The target is an RNA polymerase alpha subunit C-terminal domain-containing protein from Streptosporangiaceae.

Target sequence: MSTLIRESAAVLVAQSGLPDDHPIKALPGLTWHATKPLEKANPPIIMVEDLAARTDDELLQIPQFGQRRLDMVKSALLAALTEIAEKREQEHT

Starting nanobody, numbered sequentially along the chain: DVQLVESGGGVVQPGGSLRLSCVASGYTVSDLSHGWYRQAPGKEREKVAHIYRTGVTAYADSAKGRFTISRDESKNTVYLQMNSLRPEDTAAYYCRARDSRSGATYWGQGTLVTVSS

Backbone model:
């Protein structure tokens, strides 16, 4: 069992430092299988700001977007957060 | 119609504090995400603070530890508390609302903050 990500998707977006209009599908390691149900939502959930506007419970109500896909998105957000933190350390040194 | 009206800007000495207000009309403040942005002359507009519809907050590195975004549902208002102000905080400050259900974005007309050295 992988590490459980307790933080909500909204908290992870906030911690990532990503621009509001960063596409969800551009997150590291995320496949189209994970993002397709978000793109089919009404309105489509395309940008990280719109992802963060929803609670995890609200996201899980999206058709074909269950806990597995939510976990994939959270892992991608953590990867993006790590990537940004490494860039900031290099800019300071 | 959605409207955002900022207030609370002014001239303040370094180290001082200001509280900006963004009074929302045409919607309930807790239904949308909000942000404070600023633009200094000759520079690009930049996000300073954000409060998502969920209540989760985020801050630019330049604002962390000094600025606090909040909202008051009873007054339908979003605030930016700015402490320990510095000359580089001098800018026009704009309130932004985002309705992720419709994809709509709304901006106020701004309030000027001047921090004189």

All structures and binding outcomes here are computed predictions, not measurements.

The first candidate, S33I, scores far below the starting design, which remains the template. The binder's Ser33, in CDR1, only grazes the target's Ala53, and with isoleucine there the complex has no reliable predicted arrangement. A position can make little contact and still have little room, and a branched hydrophobic side chain may crowd this one.

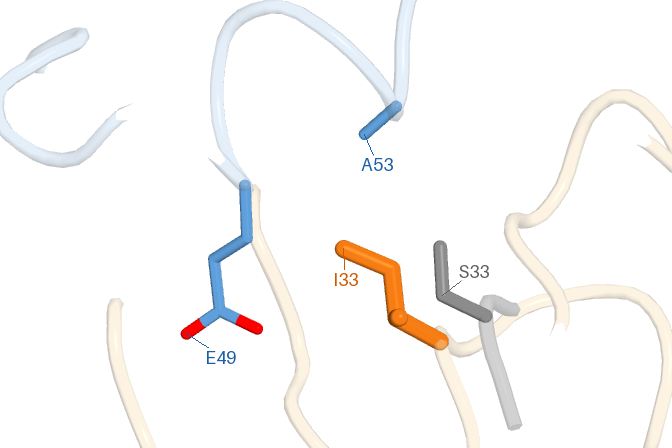
S33I near target Glu49 and Ala53, with the old side chain in gray, the new one in orange and the target's residues in blue. Dashes in these pictures mark polar contacts in a single prediction; only those that persist from model to model count as bonds in the text.

R53K/T54F/R96H also falls far below the template. In CDR2, Arg53 hydrogen-bonds to the backbone of target Ala53 and pairs with Glu58, while Thr54 nestles against Ala10, Ala53, Arg54 and Thr55 and hydrogen-bonds to the backbone of Ala52. In CDR3, Arg96 forms salt bridges with target Asp20 and Glu49. The candidate has no convincing placement, and any of the mutations could be responsible.

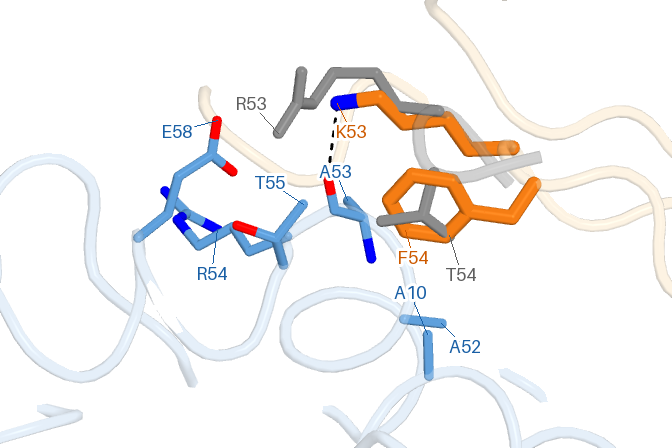
T54F and R53K with target Ala10, Ala52, Ala53, Arg54, Thr55 and Glu58.

With S33D/T54D/T57S, the score is far below the template's and the binding mode is uncertain. The binder's Thr57 merely brushes target Ala14, so serine looks like the mildest change. The aspartates bring negative charge toward an already acidic surface, and Asp54 would have to shed water to occupy threonine's close-packed site, though neither cost is isolated.

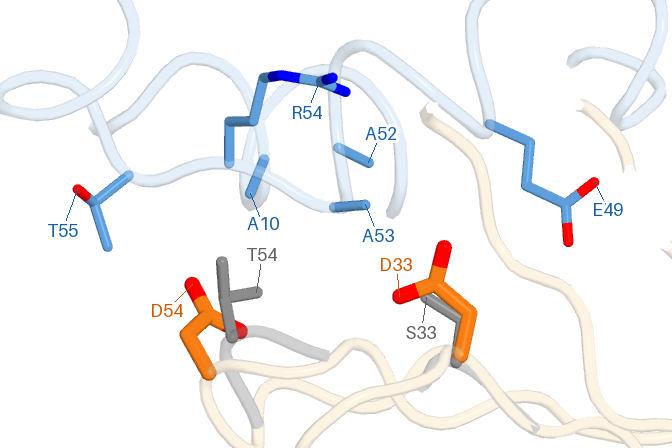
T54D and S33D laid onto the template's pose, with target Ala10, Glu49 and Ala52 through Thr55.

V56I/R98F/S100K comes in far below the template. Val56 in CDR2 rests on the target's helical Ala10 and Val11. In CDR3, Arg98 lies against target Glu49 and pairs with Asp50, and Ser100 touches Asp50 and hydrogen-bonds to Arg54. Phenylalanine cannot form that salt bridge, and lysine puts a positive charge near target Arg54, but without a dependable model these remain guesses.

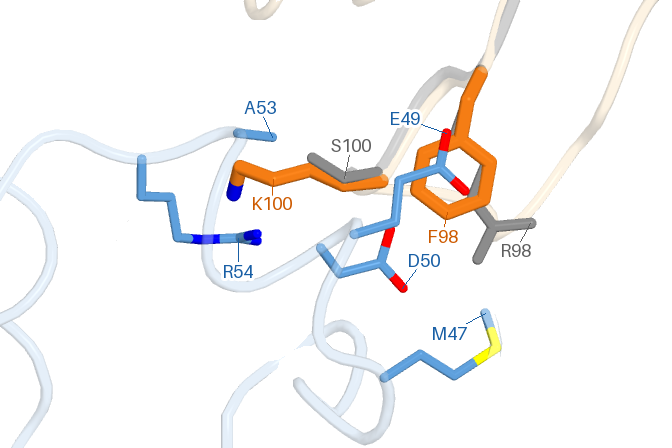
S100K and R98F laid onto the template's pose, with target Met47, Glu49, Asp50, Ala53 and Arg54.

The candidate S33N/A58G/R96L scores far below the template and finds no well-defined position on the target. Glycine removes the methyl group that the binder's Ala58 sets against target Ala14, and leucine removes the charge facing Asp20 and Glu49. Position 33 also grows, so the causes cannot be separated.

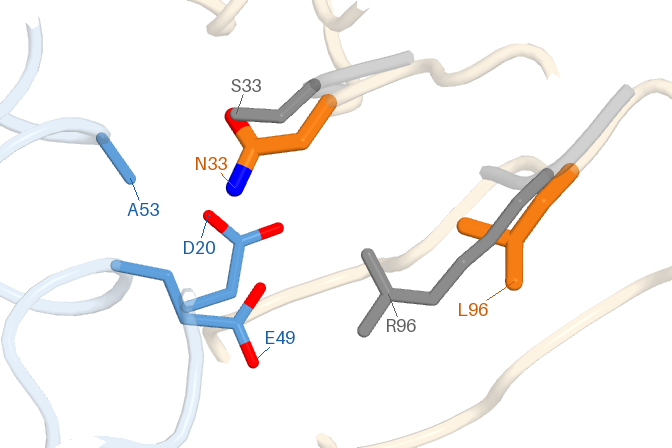
R96L and S33N with target Asp20, Glu49 and Ala53.

Y52E/R101L/S102M ends up far below the template, again without a trustworthy complex. The binder's Arg101 and Ser102 only skim target Pro43, whereas Tyr52 in CDR2 lies against Ala14, Glu49 and Ala52. Replacing that ring with a carboxylate beside Glu49 is the likeliest problem, although the CDR3 mutations may contribute.

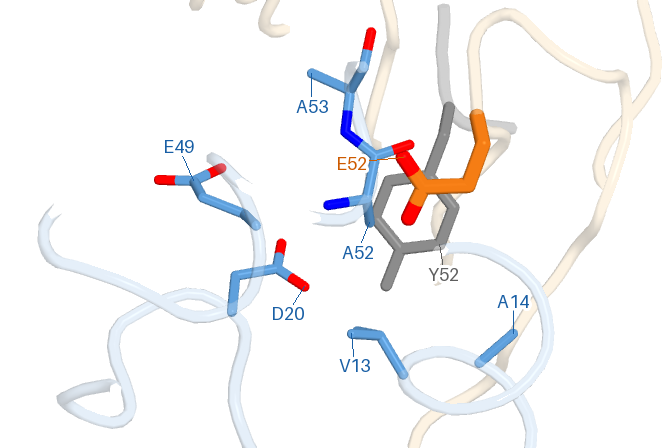
Y52E with target Val13, Ala14, Asp20, Glu49, Ala52 and Ala53.

For T54V/R98K/S102Y, the score is far below the template's. Here the contacts can be followed. Val54 resembles threonine in shape but lacks its hydroxyl: it still touches target Arg54 and Thr55, yet loses the hydrogen bond to the Ala52 backbone and the contacts with Ala10 and Ala53. Lys98 pairs with target Glu49 instead of Asp50, and Tyr102 remains marginal at Pro43. The binder's His50 and Tyr52 also lose their hold on Glu49, suggesting that the combined mutations loosen the middle of the interface.

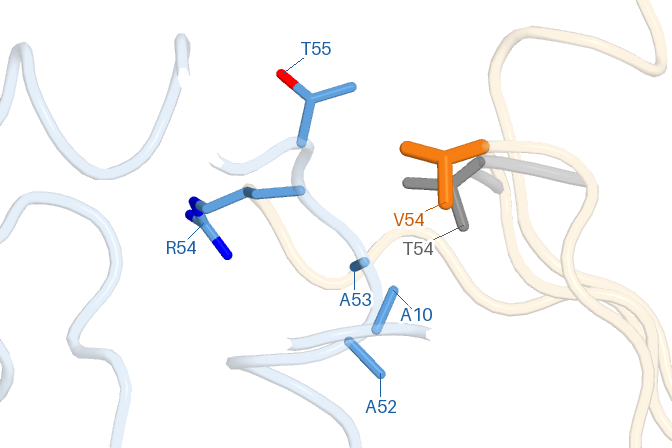
T54V with target Ala10, Ala52, Ala53, Arg54 and Thr55.

H50D/V56W/R96F scores far below the template. His50 in CDR2 touches and hydrogen-bonds to target Glu49, so exchanging it for aspartate while removing Arg96 leaves that acid facing a like charge. Tryptophan is also much bulkier than the valine that fits against target Ala10 and Val11. No credible binding mode emerges to show which matters most.

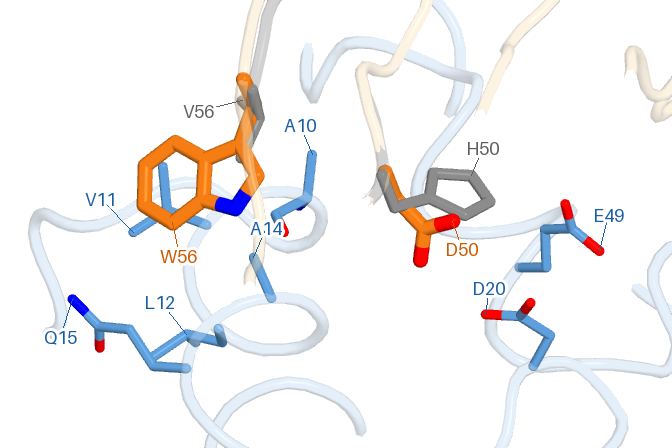
V56W and H50D laid onto the template's pose, with target Ala10, Val11, Ala14, Asp20 and Glu49.

The single mutation S100I scores above the template. Position 100 gives up serine's contact with target Asp50 and its hydrogen bond to Arg54, and the isoleucine settles against Ala53 and Arg54. Nearby, the binder's Arg98 adds a salt bridge to Glu49. An alanine methyl and the aliphatic stem of an arginine can make a small hydrophobic patch, and covering it is apparently worth more than the lost hydrogen bond. This candidate becomes the template.

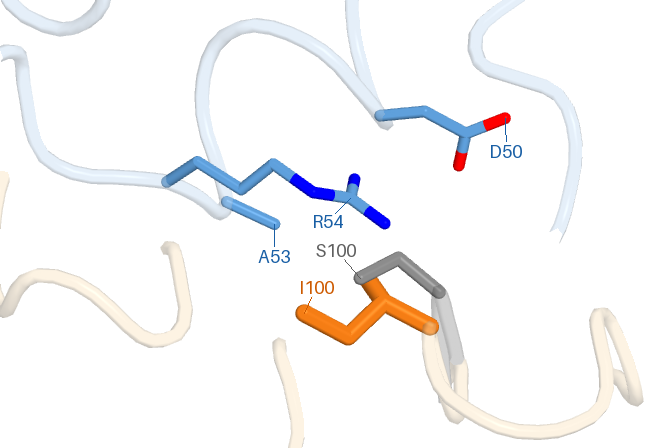
S100I with target Asp50, Ala53 and Arg54.

I100L drops far below the new template. Leucine keeps the contact with target Arg54, but leaves Ala53 and reaches toward Pro43 and Asp50. Since the side chains are isomers, hydrophobicity alone is unlikely to explain the difference. Isoleucine branches closer to the backbone, which seems to put its bulk where Ala53 can meet it.

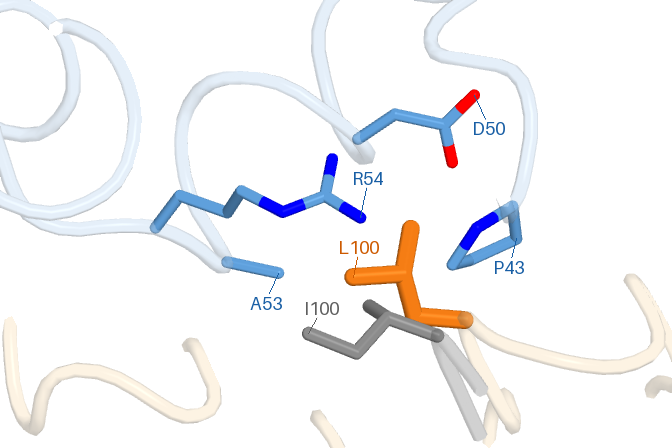
I100L with target Pro43, Asp50, Ala53 and Arg54.

R98Y scores about level with the template. The binder's Arg98 makes salt bridges to target Glu49 and Asp50; tyrosine still lies against Glu49 and offers Asp50 a hydrogen bond. A positive charge therefore appears dispensable here if the replacement provides both packing and a donor. With no gain, the template keeps arginine.

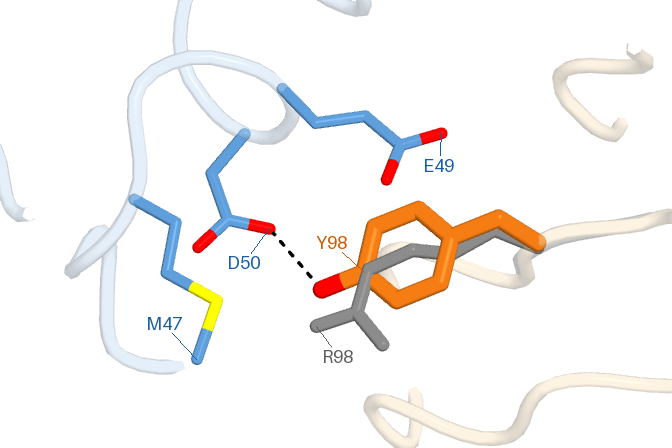
R98Y with target Met47, Glu49 and Asp50.

The score for V56L/A58Y/R98L lies far below the template's, and its placement is unresolved. The binder's Val56 and Ala58 are compact residues facing the target helix at Ala10, Val11 and Ala14, and larger ones could hold CDR2 away from it. Leu98 also has nothing polar to offer target Asp50. Either effect, or both, could account for the result.

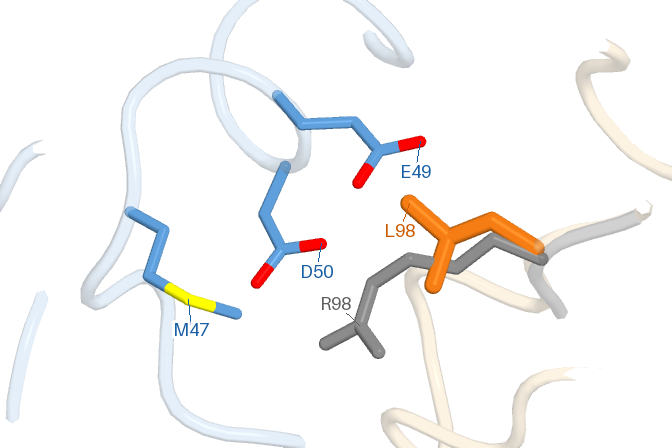
R98L laid onto the template's pose, with target Met47, Glu49 and Asp50.

On its own, R96L scores far below the template. Arg96 in this template forms a salt bridge with target Glu49, and with leucine the nanobody no longer docks convincingly. This isolates a mutation previously seen only in combination, and suggests that position 96 supplies a positive charge the acidic patch needs.

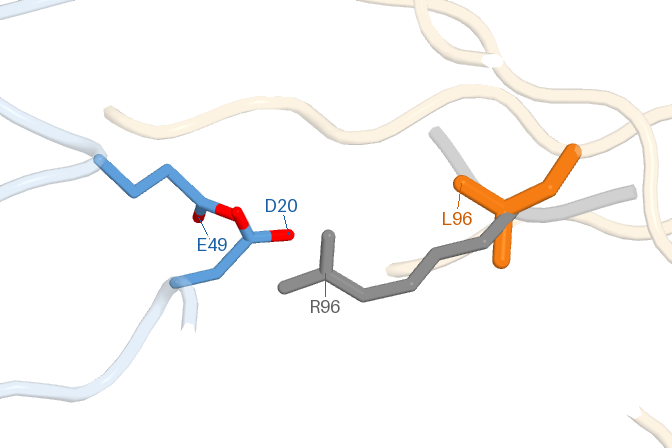
R96L with target Asp20 and Glu49.

S30R/L32Y/R98Y comes out above the template. Tyr98 again rests on target Glu49 and hydrogen-bonds to Asp50 in place of arginine's salt bridges. Positions 30 and 32 in CDR1 make no persistent target contact before or after, and the framework's Lys47 stops packing against target Asp20 while retaining its salt bridge. The contacts do not explain the gain. Because R98Y alone was neutral, the CDR1 mutations probably contribute, perhaps by shaping the loops or by acting together with Tyr98. All three are carried into the new template.

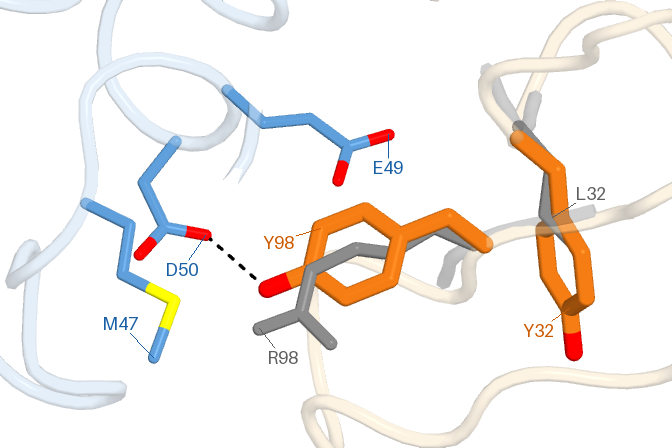
R98Y and L32Y with target Met47, Glu49 and Asp50.

Y98M puts the score far below this template's. Methionine hardly reaches target Glu49 and loses the hydrogen bond to Asp50. The effect spreads into CDR2, where His50 loses its hydrogen bond to Glu49, Tyr52 leaves Ala14 and Thr54 leaves Ala10. Position 98 seems to help seat the whole binding surface, which arginine and tyrosine both manage and methionine does poorly.

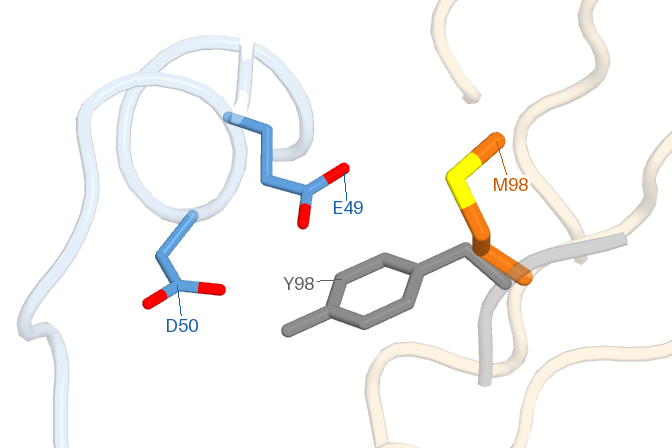
Y98M with target Glu49 and Asp50.

The candidate S33W scores far below the template. The binder's Ser33 sits just within reach of target Glu49 and Ala53, and with tryptophan no reliable complex is predicted. As with isoleucine, the simplest reading is that the gap is too narrow for a large side chain.

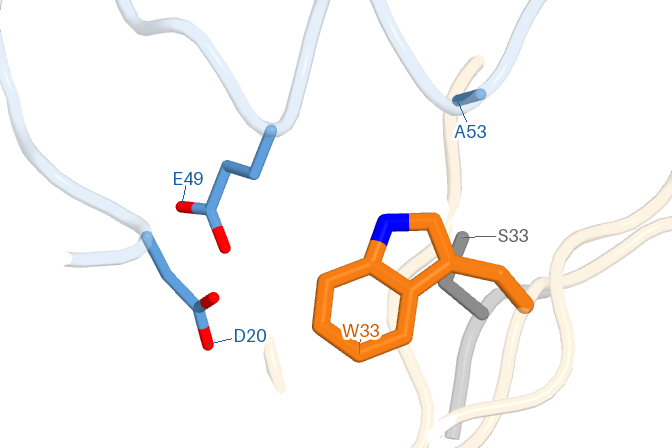
S33W with target Asp20, Glu49 and Ala53.

Y52E, now by itself, lands far below the template and leaves the binding mode undefined. Tyr52 here covers target Ala14, Glu49 and Ala52 and also hydrogen-bonds to Asp20. Glutamate removes both the ring and the donor and places a negative charge near those acids. Lost packing and repulsion probably both play a part.

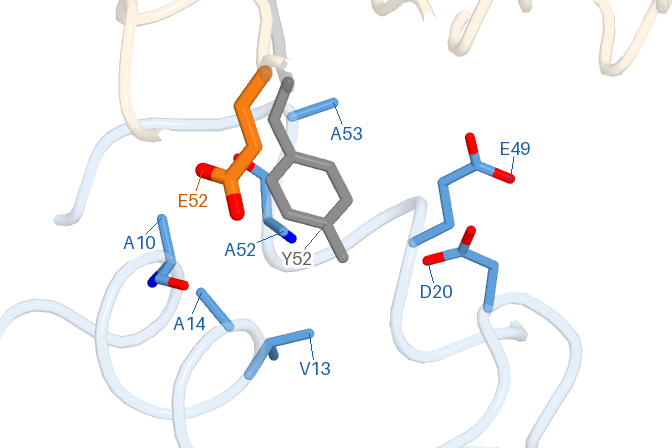
Y52E laid onto the template's pose, with target Ala14, Asp20, Glu49, Ala52 and Ala53.

S33Y/T54Y/I100F scores far below the template, with no dependable fit to the target. Aromatic rings replace the small Ser33, the closely enclosed Thr54 and Ile100, which in this template rests on target Ala53. All three lie near that alanine, so crowding is plausible, although no one mutation can be blamed.

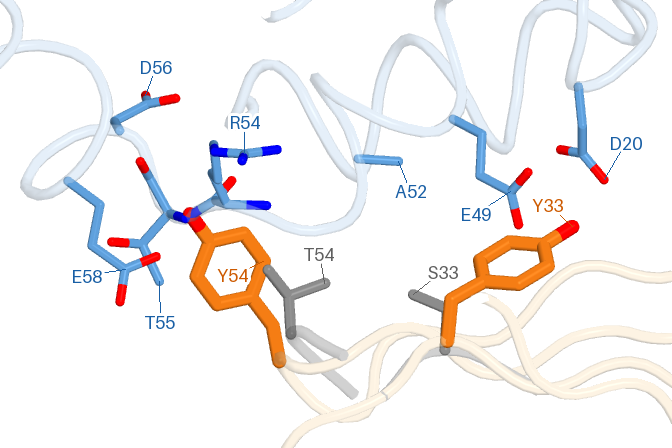
T54Y and S33Y laid onto the template's pose, with target Glu49, Ala52, Arg54, Thr55 and Glu58.

The best design overall carries S30R/L32Y/R98Y/S100I. It scores far above the starting nanobody, and its interface is predicted with confidence.

Final sequence: DVQLVESGGGVVQPGGSLRLSCVASGYTVRDYSHGWYRQAPGKEREKVAHIYRTGVTAYADSAKGRFTISRDESKNTVYLQMNSLRPEDTAAYYCRAYDIRSGATYWGQGTLVTVSS

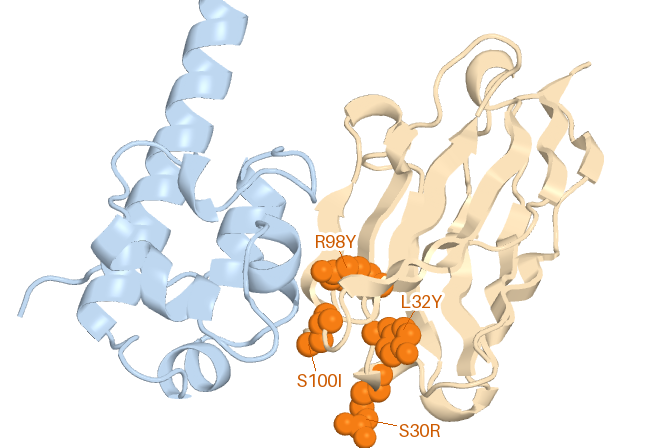
The whole final complex, with the target in pale blue, the binder in pale orange and the side chains that differ from the start as orange spheres.

The predictions favor a binder that meets the target's acidic Asp20, Glu49 and Asp50 with positive charges and hydrogen-bond donors. On the binder, Arg96 pairs with Glu49, Lys47 pairs with Asp20, and His50 and Tyr52 add hydrogen bonds across this patch, with the tyrosine ring also covering Ala14 and Ala52. Position 98 does best with a side chain that both lies against Glu49 and bonds to Asp50, as tyrosine and arginine do.

Around the target's small hydrophobic residues, the models prefer a close fit: binder Ile100 on Ala53, Val56 on Ala10 and Val11, Ala58 on Ala14, and Thr54 reaching the Ala52 backbone. The binder's Arg53 and Asp61 add salt bridges to target Glu58 and Arg88. Of these positions, only 100 was varied alone, so the others are supported less directly. Arg30 and Tyr32 are worth keeping together, though their role is unexplained.

The clearest changes to avoid, for predicted binding, are bulk at binder position 33, an acid at 52, loss of the arginine at 96, methionine at 98 and leucine at 100.